# Binding a glycine-proline turn beside an arginine patch

How does a small helical protein grip a surface that is part greasy, part bare backbone and part positive charge? The target here is a PadR N-terminal domain-containing protein from Bacteria, a family of DNA-binding transcription regulators. The binder is an 80-residue minibinder. The structures and binding outcomes below are all computed from models; nobody has measured any of them.

Target sequence: MKKPAAPLTPAVFHILLALADGPLHGYAIMQAVEESAGPTPPMGPGTIYGSLQRMEEAGLVKELPAPGDDRRRTFALQPAGRRALAGEAERLARLTALVRSKRLVPDEA

Starting binder sequence: DEEEEDFFDLSEEELERLLDRAFYRVLRFARYAKRNGIKVSFETYIELFLKLLGKDVNYKNISYYIDMLREAFEEEIEEQ

Computed backbone of the complex, before any changes:
Amino acid sequence: MKKPAAPLTPAVFHILLALADGPLHGYAIMQAVEESAGPTPPMGPGTIYGSLQRMEEAGLVKELPAPGDDRRRTFALQPAGRRALAGEAERLARLTALVRSKRLVPDEA
Amino acid sequence: DEEEEDFFDLSEEELERLLDRAFYRVLRFARYAKRNGIKVSFETYIELFLKLLGKDVNYKNISYYIDMLREAFEEEIEEQ
């Protein structure tokens, strides 16, 4: 039996989305989140790394070892993180369908 | 978690916002300095970042945020 999960925070959702195509270092994640979430509210390193730390503790992402003398911290999705992203996508699809059923936004212009 | 007995006990969310604000203020200054040909060392940017965070706040993993500031500096200021 699947238990309905709480919605992902915007930071968690956009971090998962940024990592869906492969591992990224922290600054690249921040840039990708800004692009997909928009500039307001800005999600800076405090928000990004705080979320990454909690996500790693929850098993959604992992930090990869840095190659050679590269100091950049790189993160990758774990299988649980990919599942969480997919579940949220399904939730959003349901909510969008509900909104469209109310005829609030034209389906075609 | 009550390991800190400071008058200025900030919530995790408040600490994250403080870090974000400090980061963007430093980055804005670095962008200004670059546009105007003002040479500023990365160590100066670290010092400014830490001053903006304040002396009475204990930041676990502060090196993590300094490393991200370095990444931003290398990509935006130094030109690769």

The site has three characters. The target's Y27, M30, P45 and Y49 offer nonpolar and aromatic surface. Its turn from P42 to T47 is rich in glycine, so backbone groups lie open to hydrogen bonding. Its R54, R72 and R73 carry positive charge. The starting binder answers with two helices. In helix 1, E12 and E16 form salt bridges with R54, D20 hydrogen-bonds to the turn, and L19, F23 and Y24 pack nearby. In helix 3, M68 sits among the greasy residues, Y64 and Y65 pack around Y49, and E71, A72, E75 and E76 line up along Y27.

Every mutation below is in the binder, and each round is compared with the working design at that point.

## Round 1: E76->A

Q: Does E76->A, near the end of helix 3, reduce the binder's affinity for the target?

A: No, the prediction leaves it about as is, and the working design stays. E76 hydrogen-bonds to the target's Y27; A76 only packs against that ring. Probably the remaining contact with the tyrosine is enough to make up for the lost polar one.

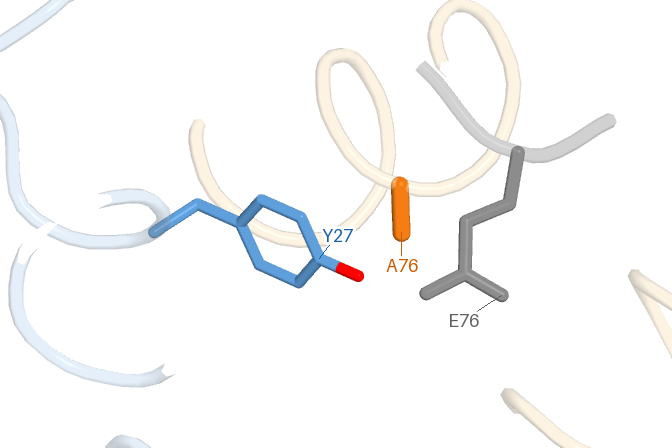
Close-up of E76->A, with the old side chain in gray, the new one in orange and the target's Y27 in blue. In every panel, a dashed line is a polar contact in that particular model; the text counts only contacts that most of the models share.

## Round 2: E16->Y, D67->S, E71->R, E75->S

Q: I am working through a panel of designs: do E16->Y, D67->S, E71->R and E75->S together make the binder stick better?

A: No, predicted binding gets worse, and the working design stays. E16 holds the target's R54, E71 bonds to H25 and the backbone of Y27, E75 packs on Y27, and D67 sits at the edge near R73. With all four changed, the model finds no docking it trusts, so the new contacts can't be read. One suspect is E71->R, which puts positive charge beside the target's arginines, but the mutations aren't separated.

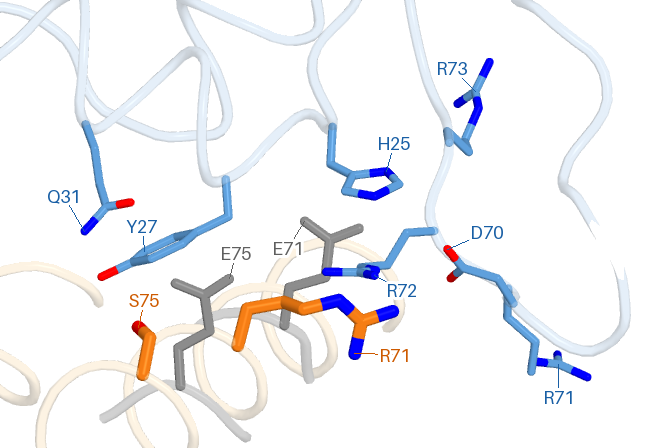
Close-up of E71->R and E75->S, with the target's H25, Y27, Q31, D70, R71, R72 and R73.

## Round 3: E16->Y

Q: What is your best estimate: does E16->Y, in helix 1, strengthen, weaken or preserve binding?

A: It preserves it, by this prediction, and the working design is unchanged. E16 pairs with the target's R54 and packs on G46 and T47; Y16 packs on G46 and Y49 instead. Around it, the binder's E12 loses its own salt bridge with R54, while R31 gains a hydrogen bond to Y27 and Y65 one to the backbone of G46. Aromatic packing and these new bonds plausibly offset the lost charge pairing. This mutation alone doesn't account for the loss in round 2.

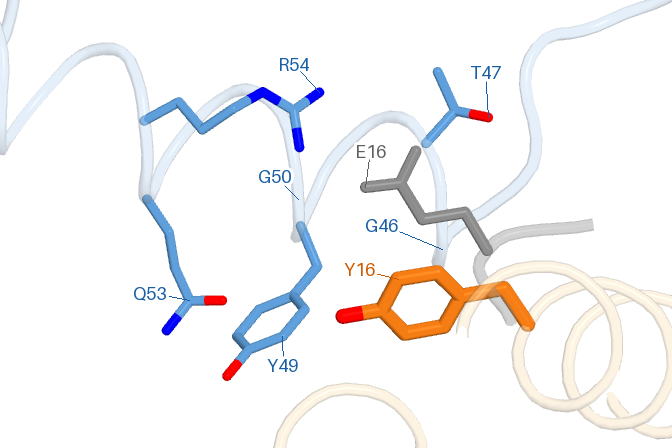
Close-up of E16->Y, with the target's G46, T47, Y49, G50, Q53 and R54.

## Round 4: E75->P

Q: Could you help me understand the effect of E75->P, late in helix 3, on how well the binder recognises the target?

A: Recognition suffers in the model, and the working design stays. E75 packs on the target's Y27; P75 has no steady contact, and neighbouring E76 loses its hydrogen bond to the same tyrosine. Proline fits poorly inside a helix, so the likely cause is a disturbed helix rather than one missing side chain.

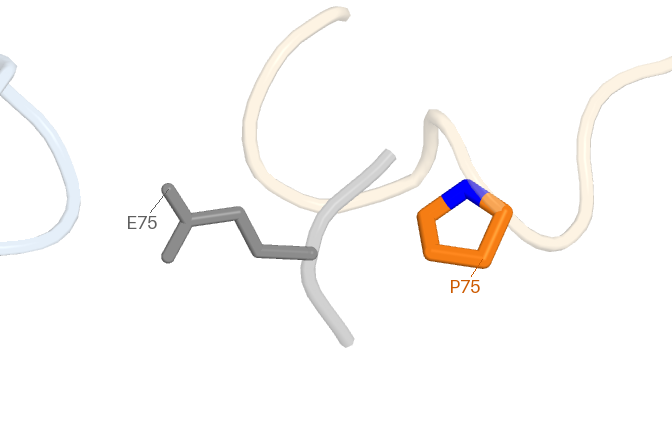
Close-up of E75->P, the old binder laid onto the new pose, with no target residue close enough to be drawn.

## Round 5: E16->R, Y24->F, Y64->G, I77->V

Q: Do E16->R, Y24->F, Y64->G and I77->V together reduce the binder's affinity for the target?

A: No, they are predicted to leave it about where it was, so none is carried forward. R16 swaps the salt bridge with the target's R54 for a hydrogen bond to T47. F24 spreads over M30, P42 and G44, where Y24 packs on G44 alone. G64 loses nearly all of Y64's packing on Y49 and R73, and position 77 has no steady contact either way. The wider nonpolar packing of F24 may offset losses elsewhere, though the set can't prove it.

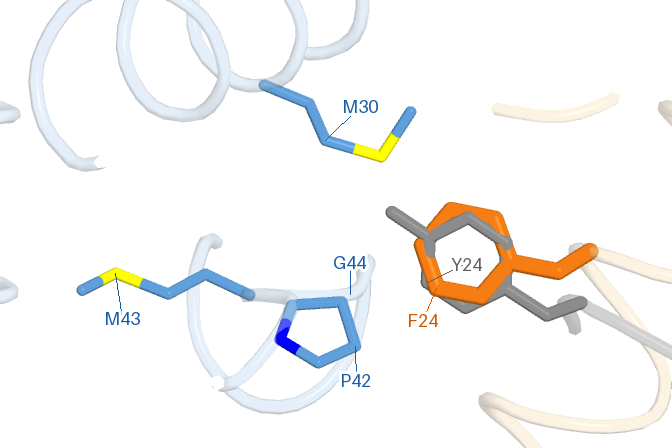
Close-up of Y24->F, with the target's M30, P42, M43 and G44.

## Round 6: E12->R

Q: Does E12->R, at the start of helix 1, make the binder stick better to the target?

A: No, predicted binding stays roughly level, and so does the working design. E12 forms a salt bridge with the target's R54; R12 reverses the charge and merely grazes Q53. The rest of the interface apparently tolerates losing this pair, perhaps because E16 still holds R54.

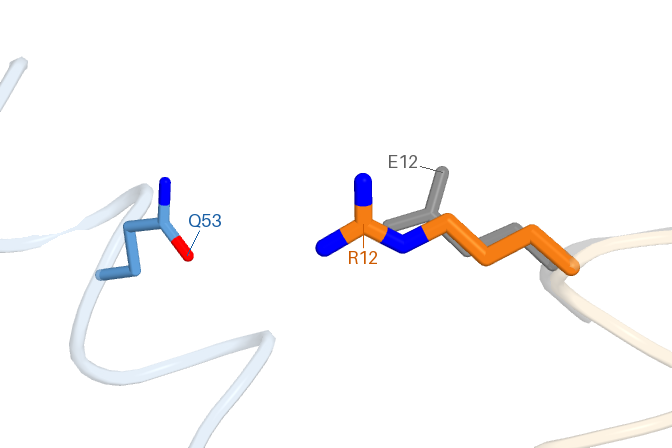
Close-up of E12->R, the old binder laid onto the new pose, with the target's Q53.

## Round 7: E12->K, F23->Y, D67->T, M68->Q

Q: Would you estimate that E12->K, F23->Y, D67->T and M68->Q strengthen, weaken or preserve binding?

A: They weaken it, by this prediction, and the working design stays. F23 packs on the target's M30 and P45, and M68 reaches G26, Y27, M30, P45 and Y49. The mutated set yields no reliable docked model. M68->Q is a reasonable suspect, since it puts a polar side chain among largely nonpolar neighbours, but it is never tested by itself.

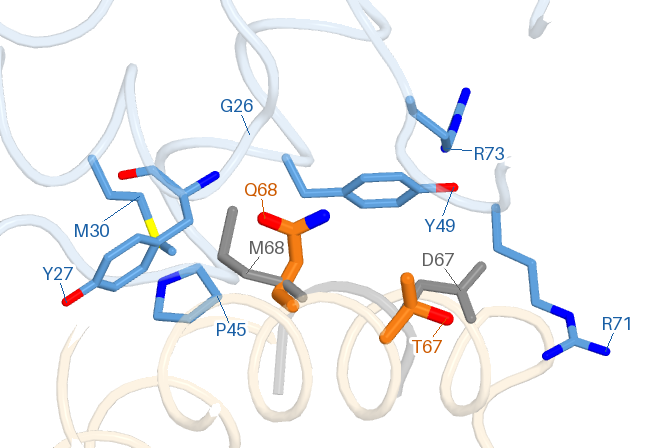
Close-up of M68->Q and D67->T, with the target's G26, Y27, M30, P45, Y49, R71 and R73.

## Round 8: E16->S

Q: I wonder what E16->S does to how well the binder recognises the target?

A: Recognition looks essentially the same in the prediction, and the working design is kept. S16 is short and uncharged: it touches the target's G46 only lightly and drops the salt bridge with R54. E12 loses its R54 pairing too, and L19 its packing on G46, while Y65 gains a hydrogen bond to the backbone of G46. As with E16->Y, the interface seems able to compensate for a change here.

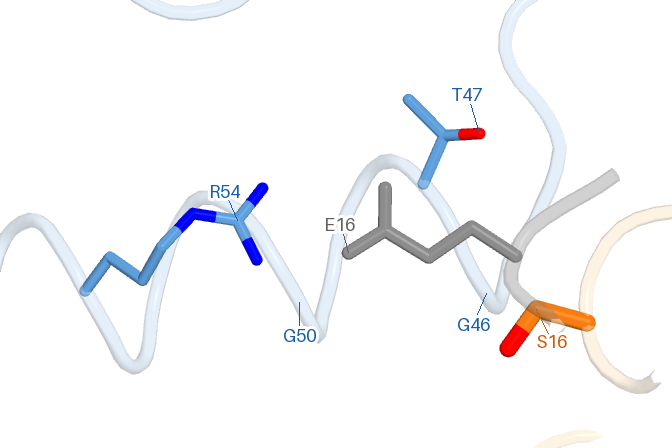
Close-up of E16->S, with the target's G46, T47, G50 and R54.

## Round 9: E12->D, D20->N, Y64->F, E71->Y

Q: Do E12->D, D20->N, Y64->F and E71->Y reduce the binder's affinity for the target?

A: Yes, the prediction is that they reduce it, and the working design stays. D20 hydrogen-bonds to the target's T47 and to the backbone of G44, G46 and T47, while E71 bonds to H25 and the backbone of Y27. The model can't place the new set with any confidence. D20->N and E71->Y both remove negative charge from a binder facing a positive patch, which may contribute; the round can't say which change matters.

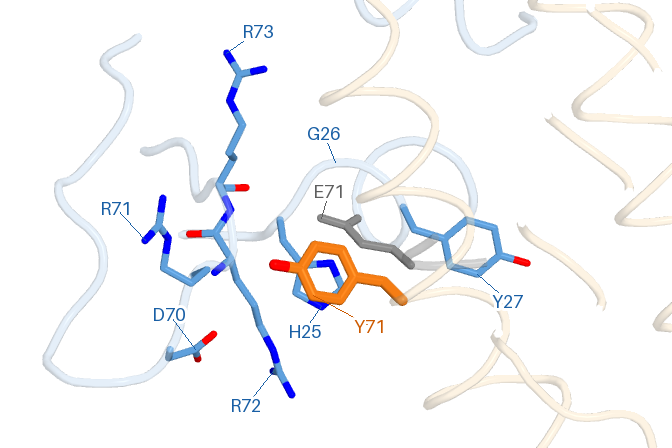
Close-up of E71->Y, with the target's H25, G26, Y27, D70, R71, R72 and R73.

## Round 10: A72->I

Q: Next in my panel: does A72->I, in the middle of helix 3, make the binder stick better?

A: No, binding is predicted to stay about level, and the working design stands. A72 and I72 both pack on the target's Y27. Elsewhere the model trades contacts: E12 and E16 lose their salt bridges with R54, while E75 gains one with R72 and R31 a hydrogen bond to Y27. The larger nonpolar side chain seems to add little that alanine lacks.

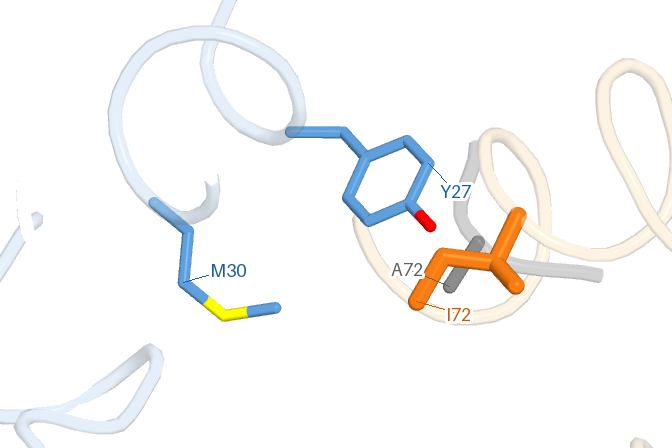
Close-up of A72->I, with the target's Y27 and M30.

## Round 11: D20->N, Y24->L, D67->Y, M68->F

Q: Could you estimate whether D20->N, Y24->L, D67->Y and M68->F strengthen, weaken or preserve binding?

A: They weaken it, as modelled, and nothing is carried forward. D20 is bonded to the target's glycine-rich turn, Y24 packs on G44, and M68 fills the space between Y27, M30, P45 and Y49. No dependable pose emerges for the new set. M68->F stays nonpolar, so if it contributes, its rigid ring may fit less well than flexible methionine; the other three remain equally possible causes.

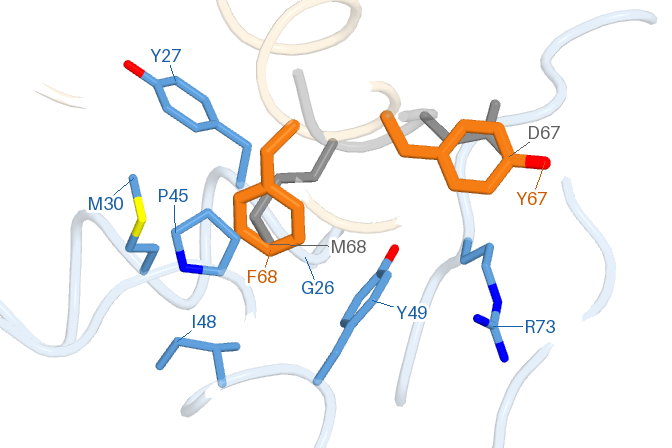
Close-up of M68->F and D67->Y, with the target's G26, Y27, M30, P45, I48, Y49 and R73.

## Round 12: Y64->D

Q: Help me understand Y64->D, at the start of helix 3: how does it affect recognition of the target?

A: Recognition improves in the prediction, and Y64->D joins the working design. Y64 packs on the target's Y49 and R73. D64 keeps both contacts and adds a salt bridge with R73. Since this is the only mutation, the gain belongs to it, and the likely reason is opposite charges meeting.

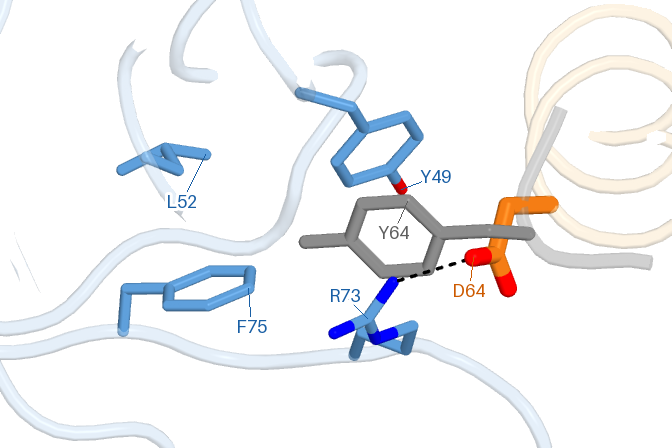
Close-up of Y64->D, with the target's Y49, L52, R73 and F75.

## Round 13: E71->D

Q: Does E71->D reduce the affinity of the working design, which now carries D64?

A: No, the prediction leaves it about as is, and E71 is retained. E71 hydrogen-bonds to the target's H25 and packs on Y27 and R72. The shorter D71 keeps the packing, loses the H25 bond and gains a salt bridge with R71. Keeping the negative charge probably lets one polar contact stand in for another.

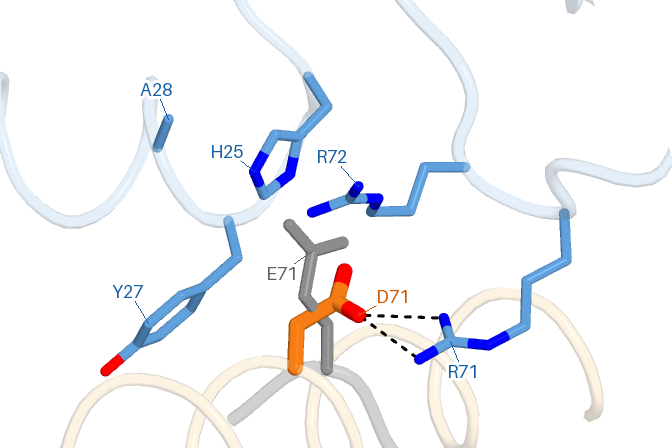
Close-up of E71->D, with the target's H25, Y27, A28, R71 and R72.

## Round 14: Y24->F, F49->Y, I62->V, E78->L

Q: Do Y24->F, F49->Y, I62->V and E78->L together make the binder stick better to the target?

A: Yes, predicted binding improves, and all four enter the working design. F24 keeps Y24's packing on the target's P42, M43 and G44 but gives up a hydrogen bond to the backbone of M43. In helix 2, Y49 just grazes the target's P45; positions 62 and 78 make no steady contact before or after. The contacts don't explain the gain, and it can't be assigned to any one mutation.

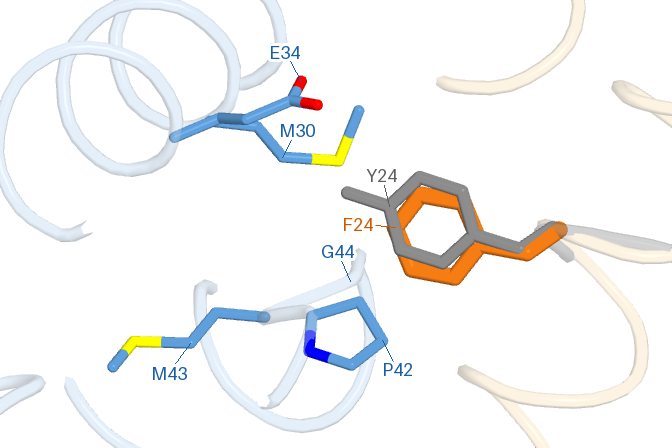
Close-up of Y24->F, with the target's M30, E34, P42, M43 and G44.

## Round 15: E16->A, Y65->F, E71->N, E75->K

Q: What is your estimate for E16->A, Y65->F, E71->N and E75->K: stronger, weaker or preserved binding?

A: Weaker, by this prediction, so the working design stays. A16 still packs on the target's G46 but loses the salt bridge with R54. N71 keeps only Y27, giving up H25, the Y27 backbone and R72. F65 and K75 hold their old packing. The set strips negative charge from a binder facing arginines, a plausible cause, though the shares can't be divided.

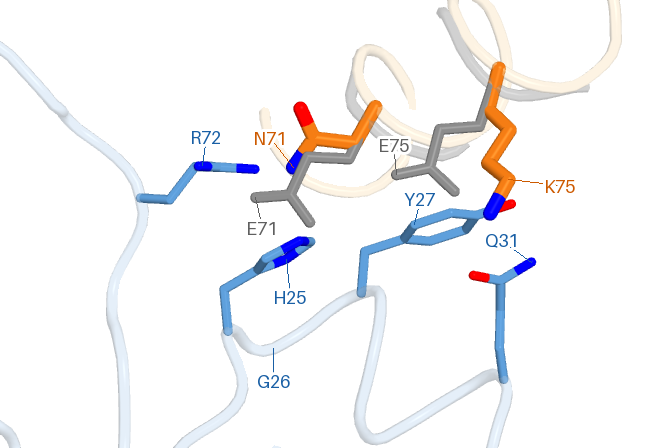
Close-up of E71->N and E75->K, with the target's H25, G26, Y27, Q31 and R72.

## Round 16: L19->M, F23->Y, Y65->F, D67->E

Q: How do L19->M, F23->Y, Y65->F and D67->E affect how well the binder recognises the target?

A: Recognition suffers, according to the model, and the working design is kept. M19 has a looser hold on the target's G46 than L19. Y23 still packs on M30 and P45, F65 adds G46 to its packing on P45 and Y49, and E67 keeps D67's salt bridge with R71. Unmutated E71 trades its bonds to H25 and the Y27 backbone for a salt bridge with R72. These mixed changes don't clearly explain the decline.

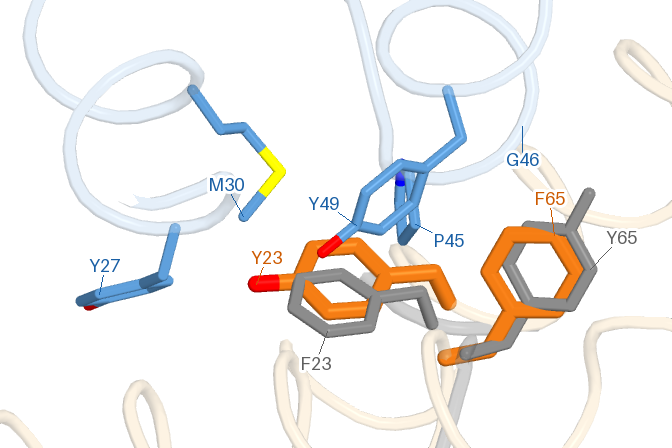
Close-up of Y65->F and F23->Y, with the target's Y27, M30, P45, G46 and Y49.

## Round 17: E16->Q, K60->L, D64->Y, E75->F

Q: Do E16->Q, K60->L, D64->Y and E75->F reduce the binder's affinity for the target?

A: Yes, and by a large margin in the prediction; the working design stays. Q16 packs on the target's G46 but can't keep the salt bridge with R54. Y64 loses the one with R73, and F75 slips from Y27 to a light touch on R72. Loop position 60 makes no steady contact either way. Losing two charge pairs probably hurts, and D64->Y undoes the single change that helps in round 12, but the set hides each share.

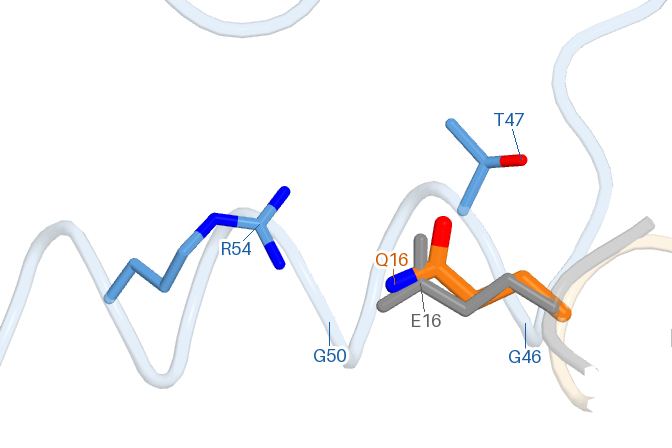
Close-up of E16->Q, with the target's G46, T47, G50 and R54.

## Round 18: L19->I

Q: Does L19->I, in helix 1, make the binder stick better to the target?

A: Yes, binding is predicted to improve, and I19 enters the working design. L19 packs on the target's G46; I19 packs on both P45 and G46. The two side chains are equally nonpolar and the same size, so the likely benefit is a shape that meets the turn more fully.

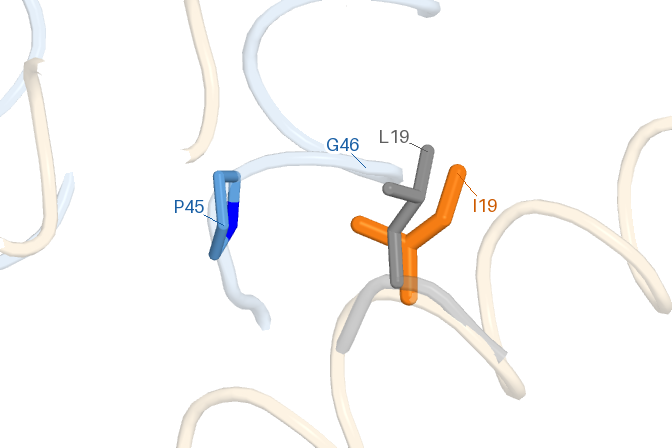
Close-up of L19->I, with the target's P45 and G46.

## Round 19: D20->S, D64->W, Y65->W, M68->L

Q: Would you say D20->S, D64->W, Y65->W and M68->L strengthen, weaken or preserve binding?

A: They weaken it greatly, by this prediction, and the working design stays. D20 bonds to the turn, D64 pairs with the target's R73, Y65 packs on P45 and Y49, and M68 fills the greasy centre. With all four altered, the model has no pose worth reading. Losing two acidic side chains and adding two bulky rings could both contribute, but the round can't rank them.

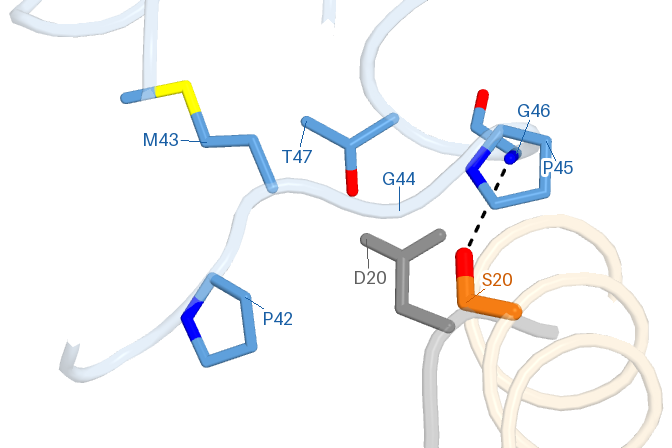
Close-up of D20->S, with the target's P42, M43, G44, P45, G46 and T47.

## The final design

The best design is the one left standing after L19->I. It carries L19->I, Y24->F, F49->Y, I62->V, Y64->D and E78->L, and is predicted to bind far better than the start.

Final binder sequence: DEEEEDFFDLSEEELERLIDRAFFRVLRFARYAKRNGIKVSFETYIELYLKLLGKDVNYKNVSDYIDMLREAFEEEILEQ

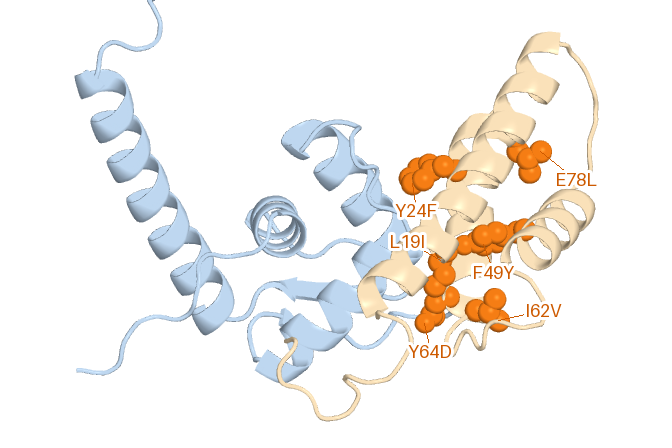
The whole final complex, target in pale blue and binder in pale orange, with side chains that differ from the start as orange spheres.

## What this target wants from a binder

The predictions favor a negative charge at position 64, facing the target's R73: this is the clearest charge lesson, because Y64->D is tested alone. They also favor isoleucine at 19, where it packs against P45 and G46. Phenylalanine at 24 suits the P42 to G44 stretch, but it appears only within sets, one level and one improved, so its own value is unproven.

Keeping D20 and M68 is the cautious choice. D20 bonds to the open backbone of the turn, and M68 packs among Y27, M30, P45 and Y49. Every set that changes either one is predicted to do worse, yet neither is ever changed alone. F23 and Y65 deserve similar care for the same reason.

Some positions look forgiving. Single mutations at E12, E16, A72 and E76 leave predicted binding about level, as does E71->D, which keeps the acid. Larger changes at E71 occur only in sets that do worse.

What to avoid follows from this. Proline at 75, within helix 3, is predicted to hurt by itself. Stripping several acids at once from the face opposite R54, R72 and R73 is a poor bet, as is crowding several changes into the contacts around M68. Above all, a change tested alone teaches more than the same change buried in a set.